# Nanobody mutations against a bacterial nitrogen regulatory protein

Target, a bacterial nitrogen regulatory protein: MPVTDLVTPHAVIPALKVVGKKQALQELAEKAAELTGQNERAVLEVLMQRERLGSTAVGNGIAIPHGKLPKLDKLFGLFARLGRPIDFEALDNQPVDLVFLLLAPEGAGADHLKALARVARLLREPAVAKKLRESEDAEALYAVLTAPAA

Starting nanobody, numbered sequentially along the chain: QVQLVESGGGSVQAGGSLRLSCAASGNIFRLFVFGWFRQAPGKEREGVAALNRLFAEKYYADSVKGRFTVSLDNAKNTVYLQMNSLKPEDTALYYCAAAEEVIDDGVLDASEYDYWGQGTQVTVSA

Computed backbone of the complex, before any changes:
Amino acid sequence: MPVTDLVTPHAVIPALKVVGKKQALQELAEKAAELTGQNERAVLEVLMQRERLGSTAVGNGIAIPHGKLPKLDKLFGLFARLGRPIDFEALDNQPVDLVFLLLAPEGAGADHLKALARVARLLREPAVAKKLRESEDAEALYAVLTAPAA
Amino acid sequence: QVQLVESGGGSVQAGGSLRLSCAASGNIFRLFVFGWFRQAPGKEREGVAALNRLFAEKYYADSVKGRFTVSLDNAKNTVYLQMNSLKPEDTALYYCAAAEEVIDDGVLDASEYDYWGQGTQVTVSA
Repeated sequence: MPVTDLVTPHAVIPALKVVGKKQALQELAEKAAELTGQNERAVLEVLMQRERLGSTAVGNGIAIPHGKLPKLDKLFGLFARLGRPIDFEALDNQPVDLVFLLLAPEGAGADHLKALARVARLLREPAVAKKLRESEDAEALYAVLTAPAA
Repeated sequence: QVQLVESGGGSVQAGGSLRLSCAASGNIFRLFVFGWFRQAPGKEREGVAALNRLFAEKYYADSVKGRFTVSLDNAKNTVYLQMNSLKPEDTALYYCAAAEEVIDDGVLDASEYDYWGQGTQVTVSA
């Protein structure tokens, strides 16, 4: 199960309404803070710090914003489908409509990198991205994210 | 198609500096890891430096730490290797490589890379 250990049904947003990259990160940080008990400003800060090093877009309308937090106990994933695609400064110049936020404990080390790699591999599969874009609601999105590999 | 073209090689005396460039073109949005490798005559190809674009992390072989710096210019789709304090043992054919896989271990292992340039010669004289 590629990402079942990272995301829960409550951490899936089927239609996030935002108009730009900064607002998207702000909304995601707010939701992640709510679900993890973390400080919202701290979450946003680590996401923005990572984006300043270069876009976390991985192409084909997909982005994986991520960061490490000192007070987080375990890896945390949050998936959002955007109501409209936004400019995420992607190298392929495609606007982003699928976002998977990943937060890790500061001491996660290799586990953080392995989780990022699993998420990237999953979302870059065209069949998976198509199903995510065609899903009706949060329950359907969650089922696609957690489906066994075919 | 992905194409990698190295440039910036040449001859320099020990203690000198060179900057290698690797221009990437084609369907490059799939490339998450860029690496520099080198092969001296009679030796195995070895990893020198690498950059993981998704994780924003840089990796260096022990033999070049503190002397070489890898960087990426996203606007130009160009990877650089700044080589300072060059030594005769740095003499080699230098290759740029790129990988589609999001490599999290063995980043300086040539077998992890999908695309390769033709190489640029660096010669360091005593």

All structures and binding changes here are computed from predicted interfaces, not measured.

## 1. F55P + D104T

This candidate is a better predicted binder than the starting design and becomes the baseline. In CDR2, proline keeps the phenylalanine's contacts with target L113 and L116. In CDR3, threonine sheds a negative charge but stays against target L113 and K114.

Nearby contacts shift: binder F32 reaches target A120, while binder L54 trades target V58 for T56 and loses its backbone hydrogen bond to target R50. Proline may reshape CDR2, but the two mutations' effects cannot be separated.

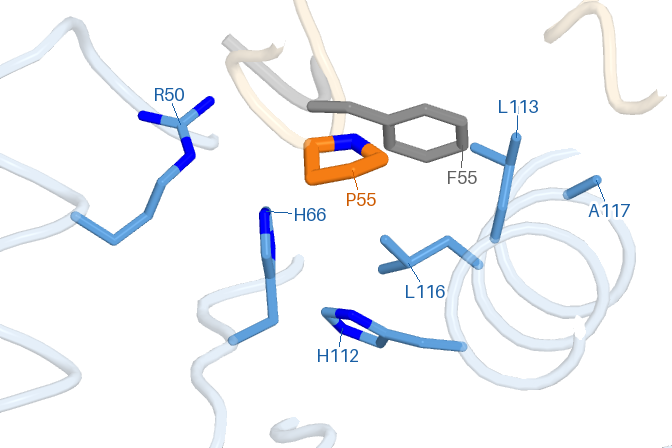
F55P near target H112, L113 and L116, with the old side chain gray, the new one orange and target residues blue. Here and below, any dashes link polar atoms that lie close in one sampled model; some don't hold up in repeat predictions, and the text doesn't count them.

## 2. F29H + N52H

The pair comes out ahead in the prediction, and both histidines carry forward. H29 in CDR1 meets the same target residues as phenylalanine, G59, L91 and D92, and its polar ring may suit the acidic D92. In CDR2, H52 rests against target L113, which asparagine only grazes. Either mutation could account for the gain.

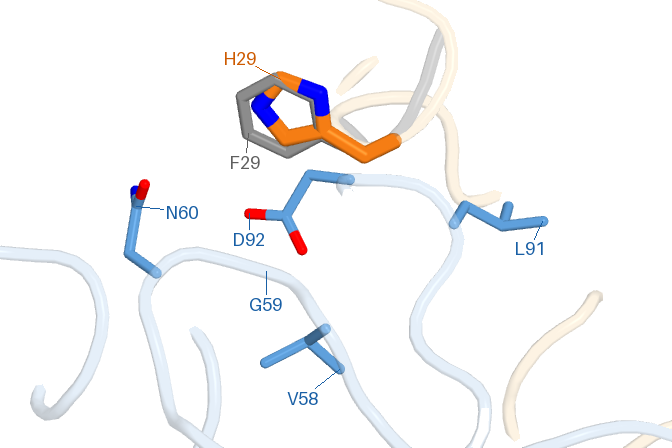
F29H beside target G59, L91 and D92.

## 3. R53L

The result is a large predicted loss, so the baseline stays. Leucine preserves this CDR2 position's backbone hydrogen bond to target R50, but its side chain cannot replace the arginine's bond to the backbone of target A57. That polar link to the target loop probably helps anchor the binder.

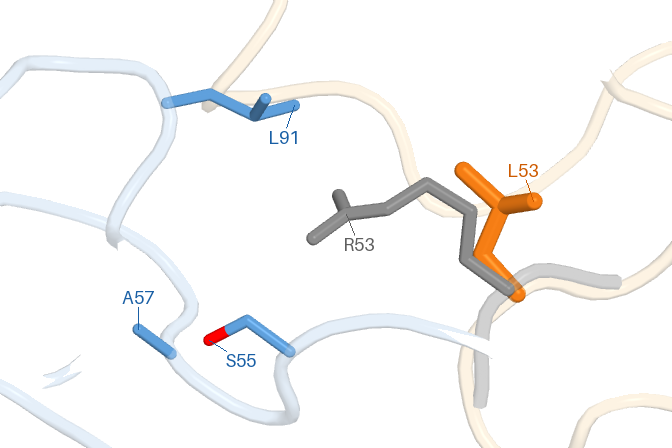
R53L with target S55, A57 and L91.

## 4. R30P + L54M

This candidate falls far behind in the prediction and is dropped. Proline in CDR1 touches target V58 and removes a charge repulsion with target R124, but the backbone hydrogen bond to R124 goes too. Methionine keeps the leucine's contacts with target T56 and H66 and adds V58, while binder A56 leaves target L53. The lost hydrogen bond is a plausible cause, though neither mutation is tested alone.

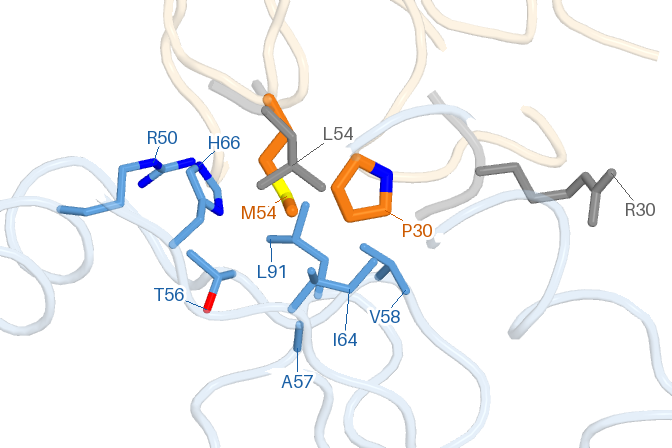
L54M and R30P with target T56, V58, H66 and L91.

## 5. H52N + P55F + T104D

Restoring these three starting residues gives a much poorer predicted binder, and the baseline holds. Binder N52 loses its hold on target L113. Binder F55 adds target A117, and binder D104 leaves L113 while forming a salt bridge with target R121.

Elsewhere, binder L54 regains its backbone hydrogen bond to target R50, but binder R30 loses its own to target R124 and binder F32 leaves target A120. The new polar contacts apparently do not compensate for the rearrangement.

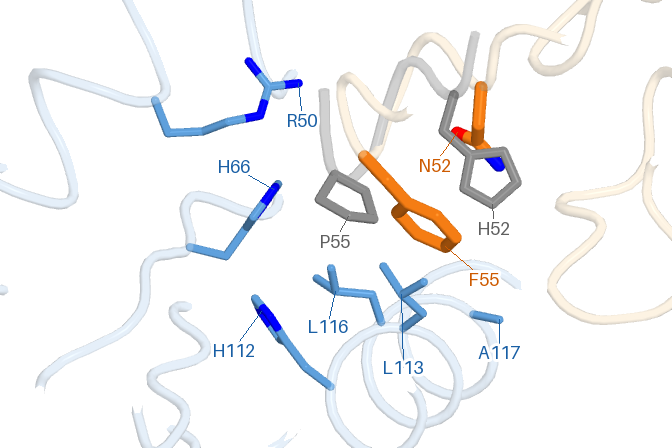
P55F and H52N near target L113, L116 and A117.

## 6. L54P + T104Y

The prediction shows a large loss, and neither mutation is kept. The model cannot place this binder reliably, so its contacts are unknown. In the baseline, binder L54 lies against target T56 and H66, and binder T104 against target L113 and K114. A second consecutive proline could distort CDR2, or tyrosine could be too bulky.

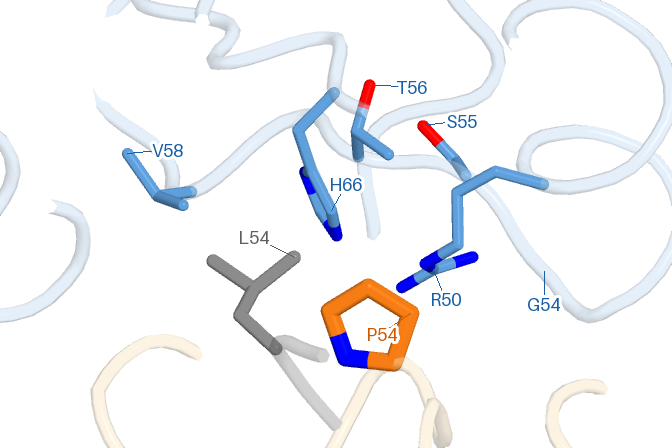
L54P laid onto the baseline's pose, near target T56, V58 and H66.

## 7. F32L

This mutation brings a predicted gain and joins the baseline. Leucine in CDR1 gives up the phenylalanine's contacts with target V58 and A120, retaining R124. Meanwhile, binder R53 gains a hydrogen bond to the backbone of target S55. The smaller side chain may let CDR2 settle more favorably against that loop.

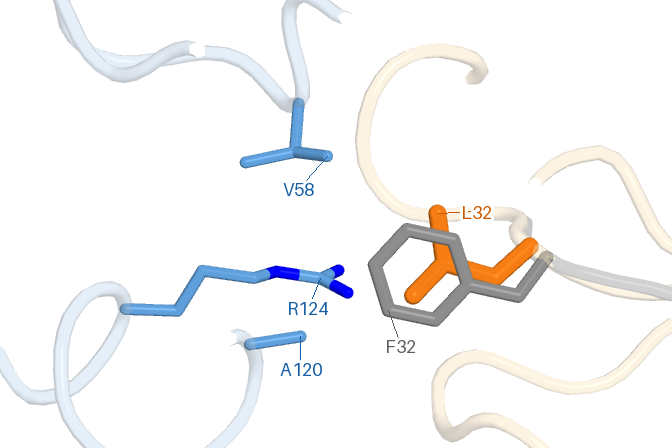
F32L with target V58, A120 and R124.

## 8. I28V

Predicted binding is essentially unchanged, and the baseline keeps isoleucine. Both side chains only brush target L91 from CDR1, so removing a methyl group probably costs little.

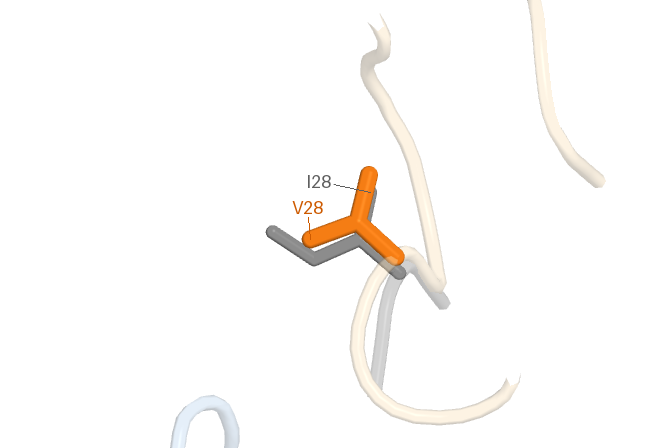
I28V, with no target residue close enough to be drawn.

## 9. I28V + V102I + I103L

The candidate comes out level in the prediction and is not adopted. Binder positions 28 and 103 remain marginal to target L91 and L113, respectively. In CDR3, the longer I102 adds target L116 to the valine's contacts with L113 and A117, while binder L54 loses target T56. The extra hydrophobic contact brings no evident net benefit here.

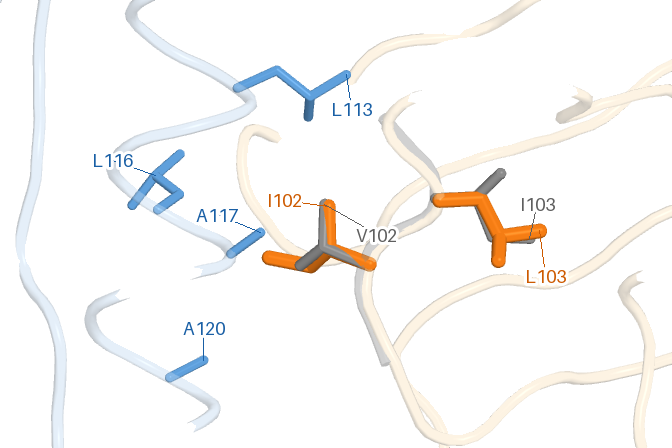
V102I and I103L with target L113, L116, A117 and A120.

## 10. F34Y + K58T + V102I

Together these make a better predicted binder, and all three enter the baseline. Binder I102 again reaches target L116, and binder L54 exchanges target T56 for the hydrophobic I64. Binder positions 34 and 58 have no persistent target contact before or after.

Since V102I also appears in the previous, level candidate, it cannot simply take the credit. F34Y or K58T may act indirectly on the loops, but the contacts do not settle this.

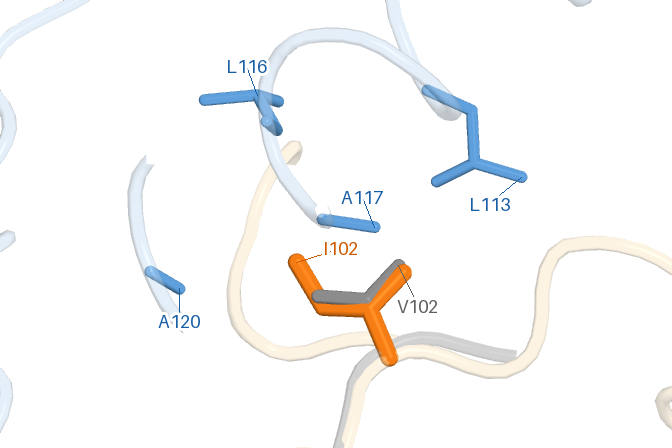
V102I facing target L113, L116, A117 and A120.

## 11. R30T + P55D

The pair comes out behind in the prediction, leaving the baseline in place. Binder T30 preserves the backbone hydrogen bond to target R124. Binder D55 loses the proline's close fit against target H112, L113 and L116, and only skims its surroundings.

Binder L54 gains backbone hydrogen bonds to target R50 and H66 but no longer nestles against I64 and H66. Binder R53 loses its bond to target S55. A carboxylate beside the target's leucines is the likelier culprit, though it is not isolated.

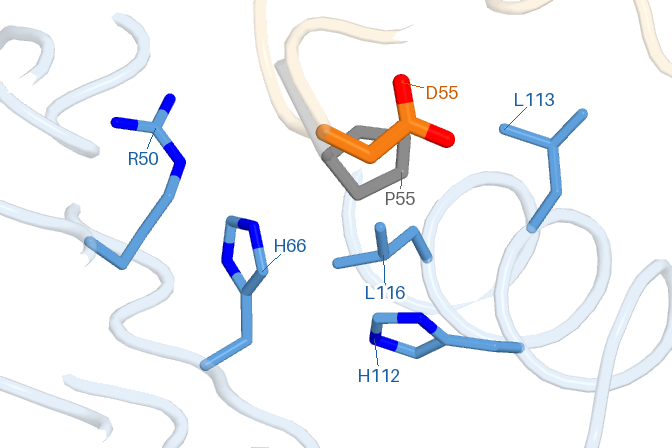
P55D among target R50, H66, H112, L113 and L116.

## 12. P55R

A large predicted loss rules this mutation out. Arginine still touches target L113 and L116 but misses H112. Binder H52 leaves target L113, binder H29 leaves target L91, and binder R53 loses its bond to target S55. The backbone bond from binder L54 to target R50 returns. Replacing the compact, rigid proline seems to disturb the fit well beyond position 55.

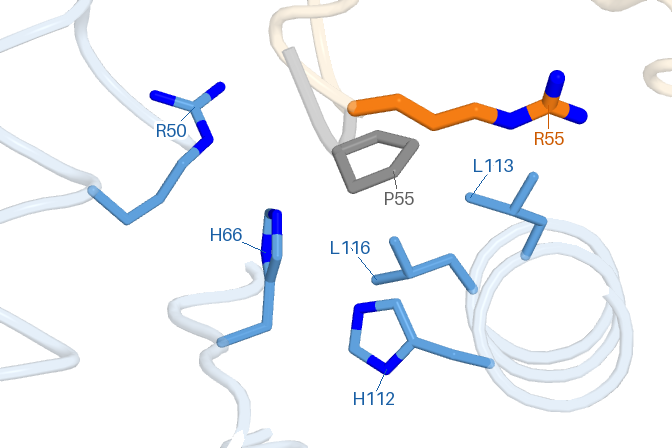
P55R near target H112, L113 and L116.

## 13. L32V + L54Q + Y59G

This is a far poorer predicted binder, and it is set aside. The shorter binder V32 scarcely reaches target R124, and glycine removes binder Y59's faint contact with target L113. Binder Q54 hydrogen-bonds to target R50 and the S55 backbone and touches T56, abandoning the leucine's site on V58, I64 and H66. Binder R53 also loses its bond to target S55.

Hydrogen bonds may be a poor exchange for hydrophobic contact here, although all three mutations could contribute.

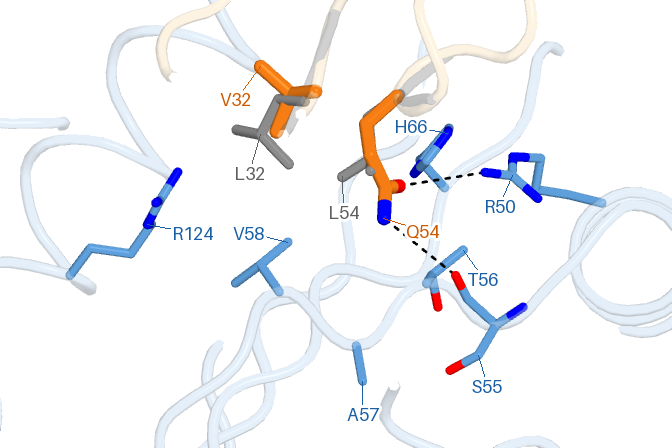
L54Q and L32V with target R50, S55, V58, H66 and R124.

## 14. P55L

Leucine lands far behind in the prediction, so proline stays. It contacts target L113 and L116 but not H112. Binder R53 again loses its bond to target S55, and binder L54 moves from target I64 to T56, regaining its backbone bond to target R50.

That R50 bond appears with phenylalanine, aspartate, arginine and leucine at position 55, suggesting a shared, less favorable loop arrangement. Proline's shape probably matters more than hydrophobicity alone.

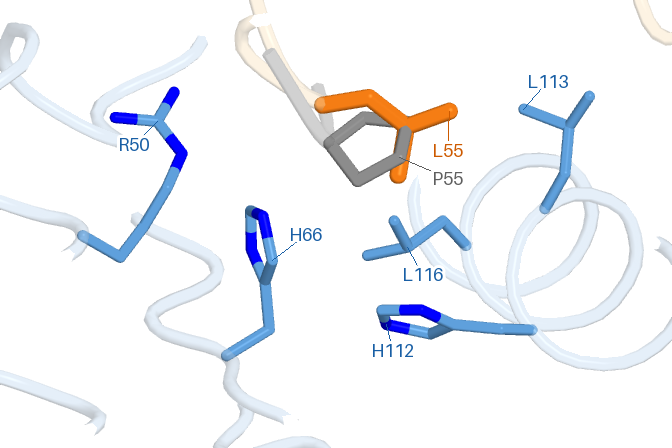
P55L near target H112, L113 and L116.

## 15. I28V + R30E

The prediction barely moves, and the baseline is retained. Binder V28 stays peripheral to target L91, and binder E30 keeps the backbone hydrogen bond to target R124. Reversing the charge creates no salt bridge, which suggests that position 30 contributes mainly through its backbone.

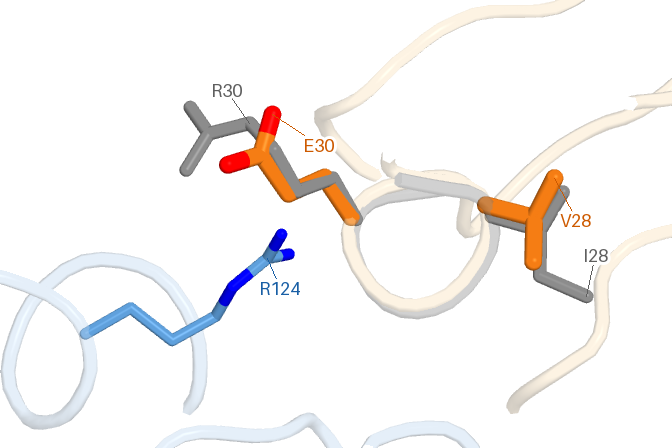
R30E and I28V with target R124.

## 16. L54K + I103G

These mutations produce a large predicted loss and are discarded. No dependable bound structure emerges, so any explanation is tentative. Lysine would bring a charge to binder L54's largely hydrophobic site on target V58, I64 and H66. Glycine might loosen CDR3, even though binder I103 only brushes target L113.

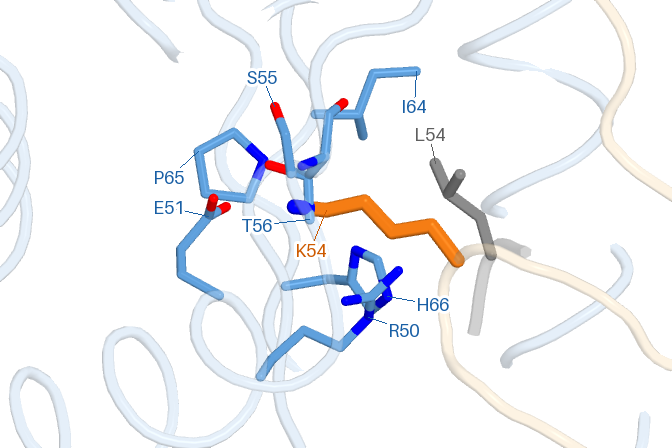
L54K laid onto the baseline's pose, near target R50, I64 and H66.

## The final design

The best design is candidate 10, carrying F29H + F32L + F34Y + N52H + F55P + K58T + V102I + D104T. It is a far better predicted binder than the starting nanobody, and its interface is modelled with confidence.

Final sequence: QVQLVESGGGSVQAGGSLRLSCAASGNIHRLLVYGWFRQAPGKEREGVAALHRLPAETYYADSVKGRFTVSLDNAKNTVYLQMNSLKPEDTALYYCAAAEEIITDGVLDASEYDYWGQGTQVTVSA

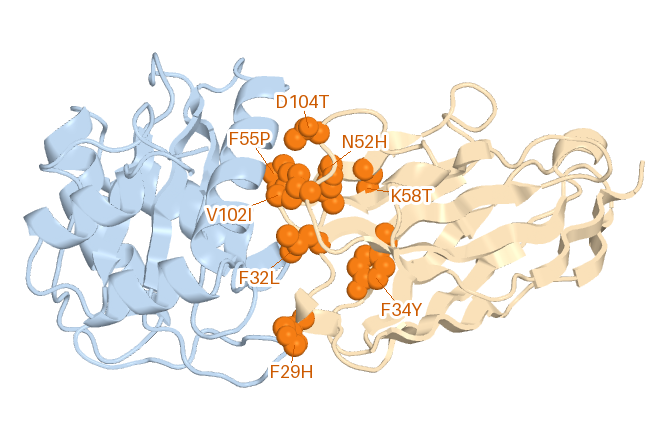
The whole final complex, with the target pale blue, the binder pale orange and side chains that differ from the start as orange spheres.

## What this target wants

The predictions favor compact, mostly nonpolar contacts along the target helix bearing L113, L116 and A117. Binder P55 and I102 provide these, flanked by H52 and T104. Proline at 55 is the clearest preference, since arginine and leucine each cause a large predicted loss alone.

Next to it, the predictions favor binder R53 for hydrogen bonds to the backbone of target S55 and A57, and binder L54 against target V58, I64 and H66. Every replacement of L54 fares much worse, though always alongside other mutations.

At target R124, leucine is preferred to phenylalanine at binder position 32, and position 30 appears to need its backbone hydrogen bond more than a particular charge. Around the edge, binder H29 meets target L91 and D92. Binder E57 and E101 form salt bridges with target K68 and R121, respectively, but their importance is untested.

The changes to avoid are removing R53's hydrogen-bonding side chain, replacing P55 and, less certainly, putting polar residues at 54 or proline at 30 or 54. Added contacts do not reliably bring a predicted gain, especially when they displace this CDR2 arrangement.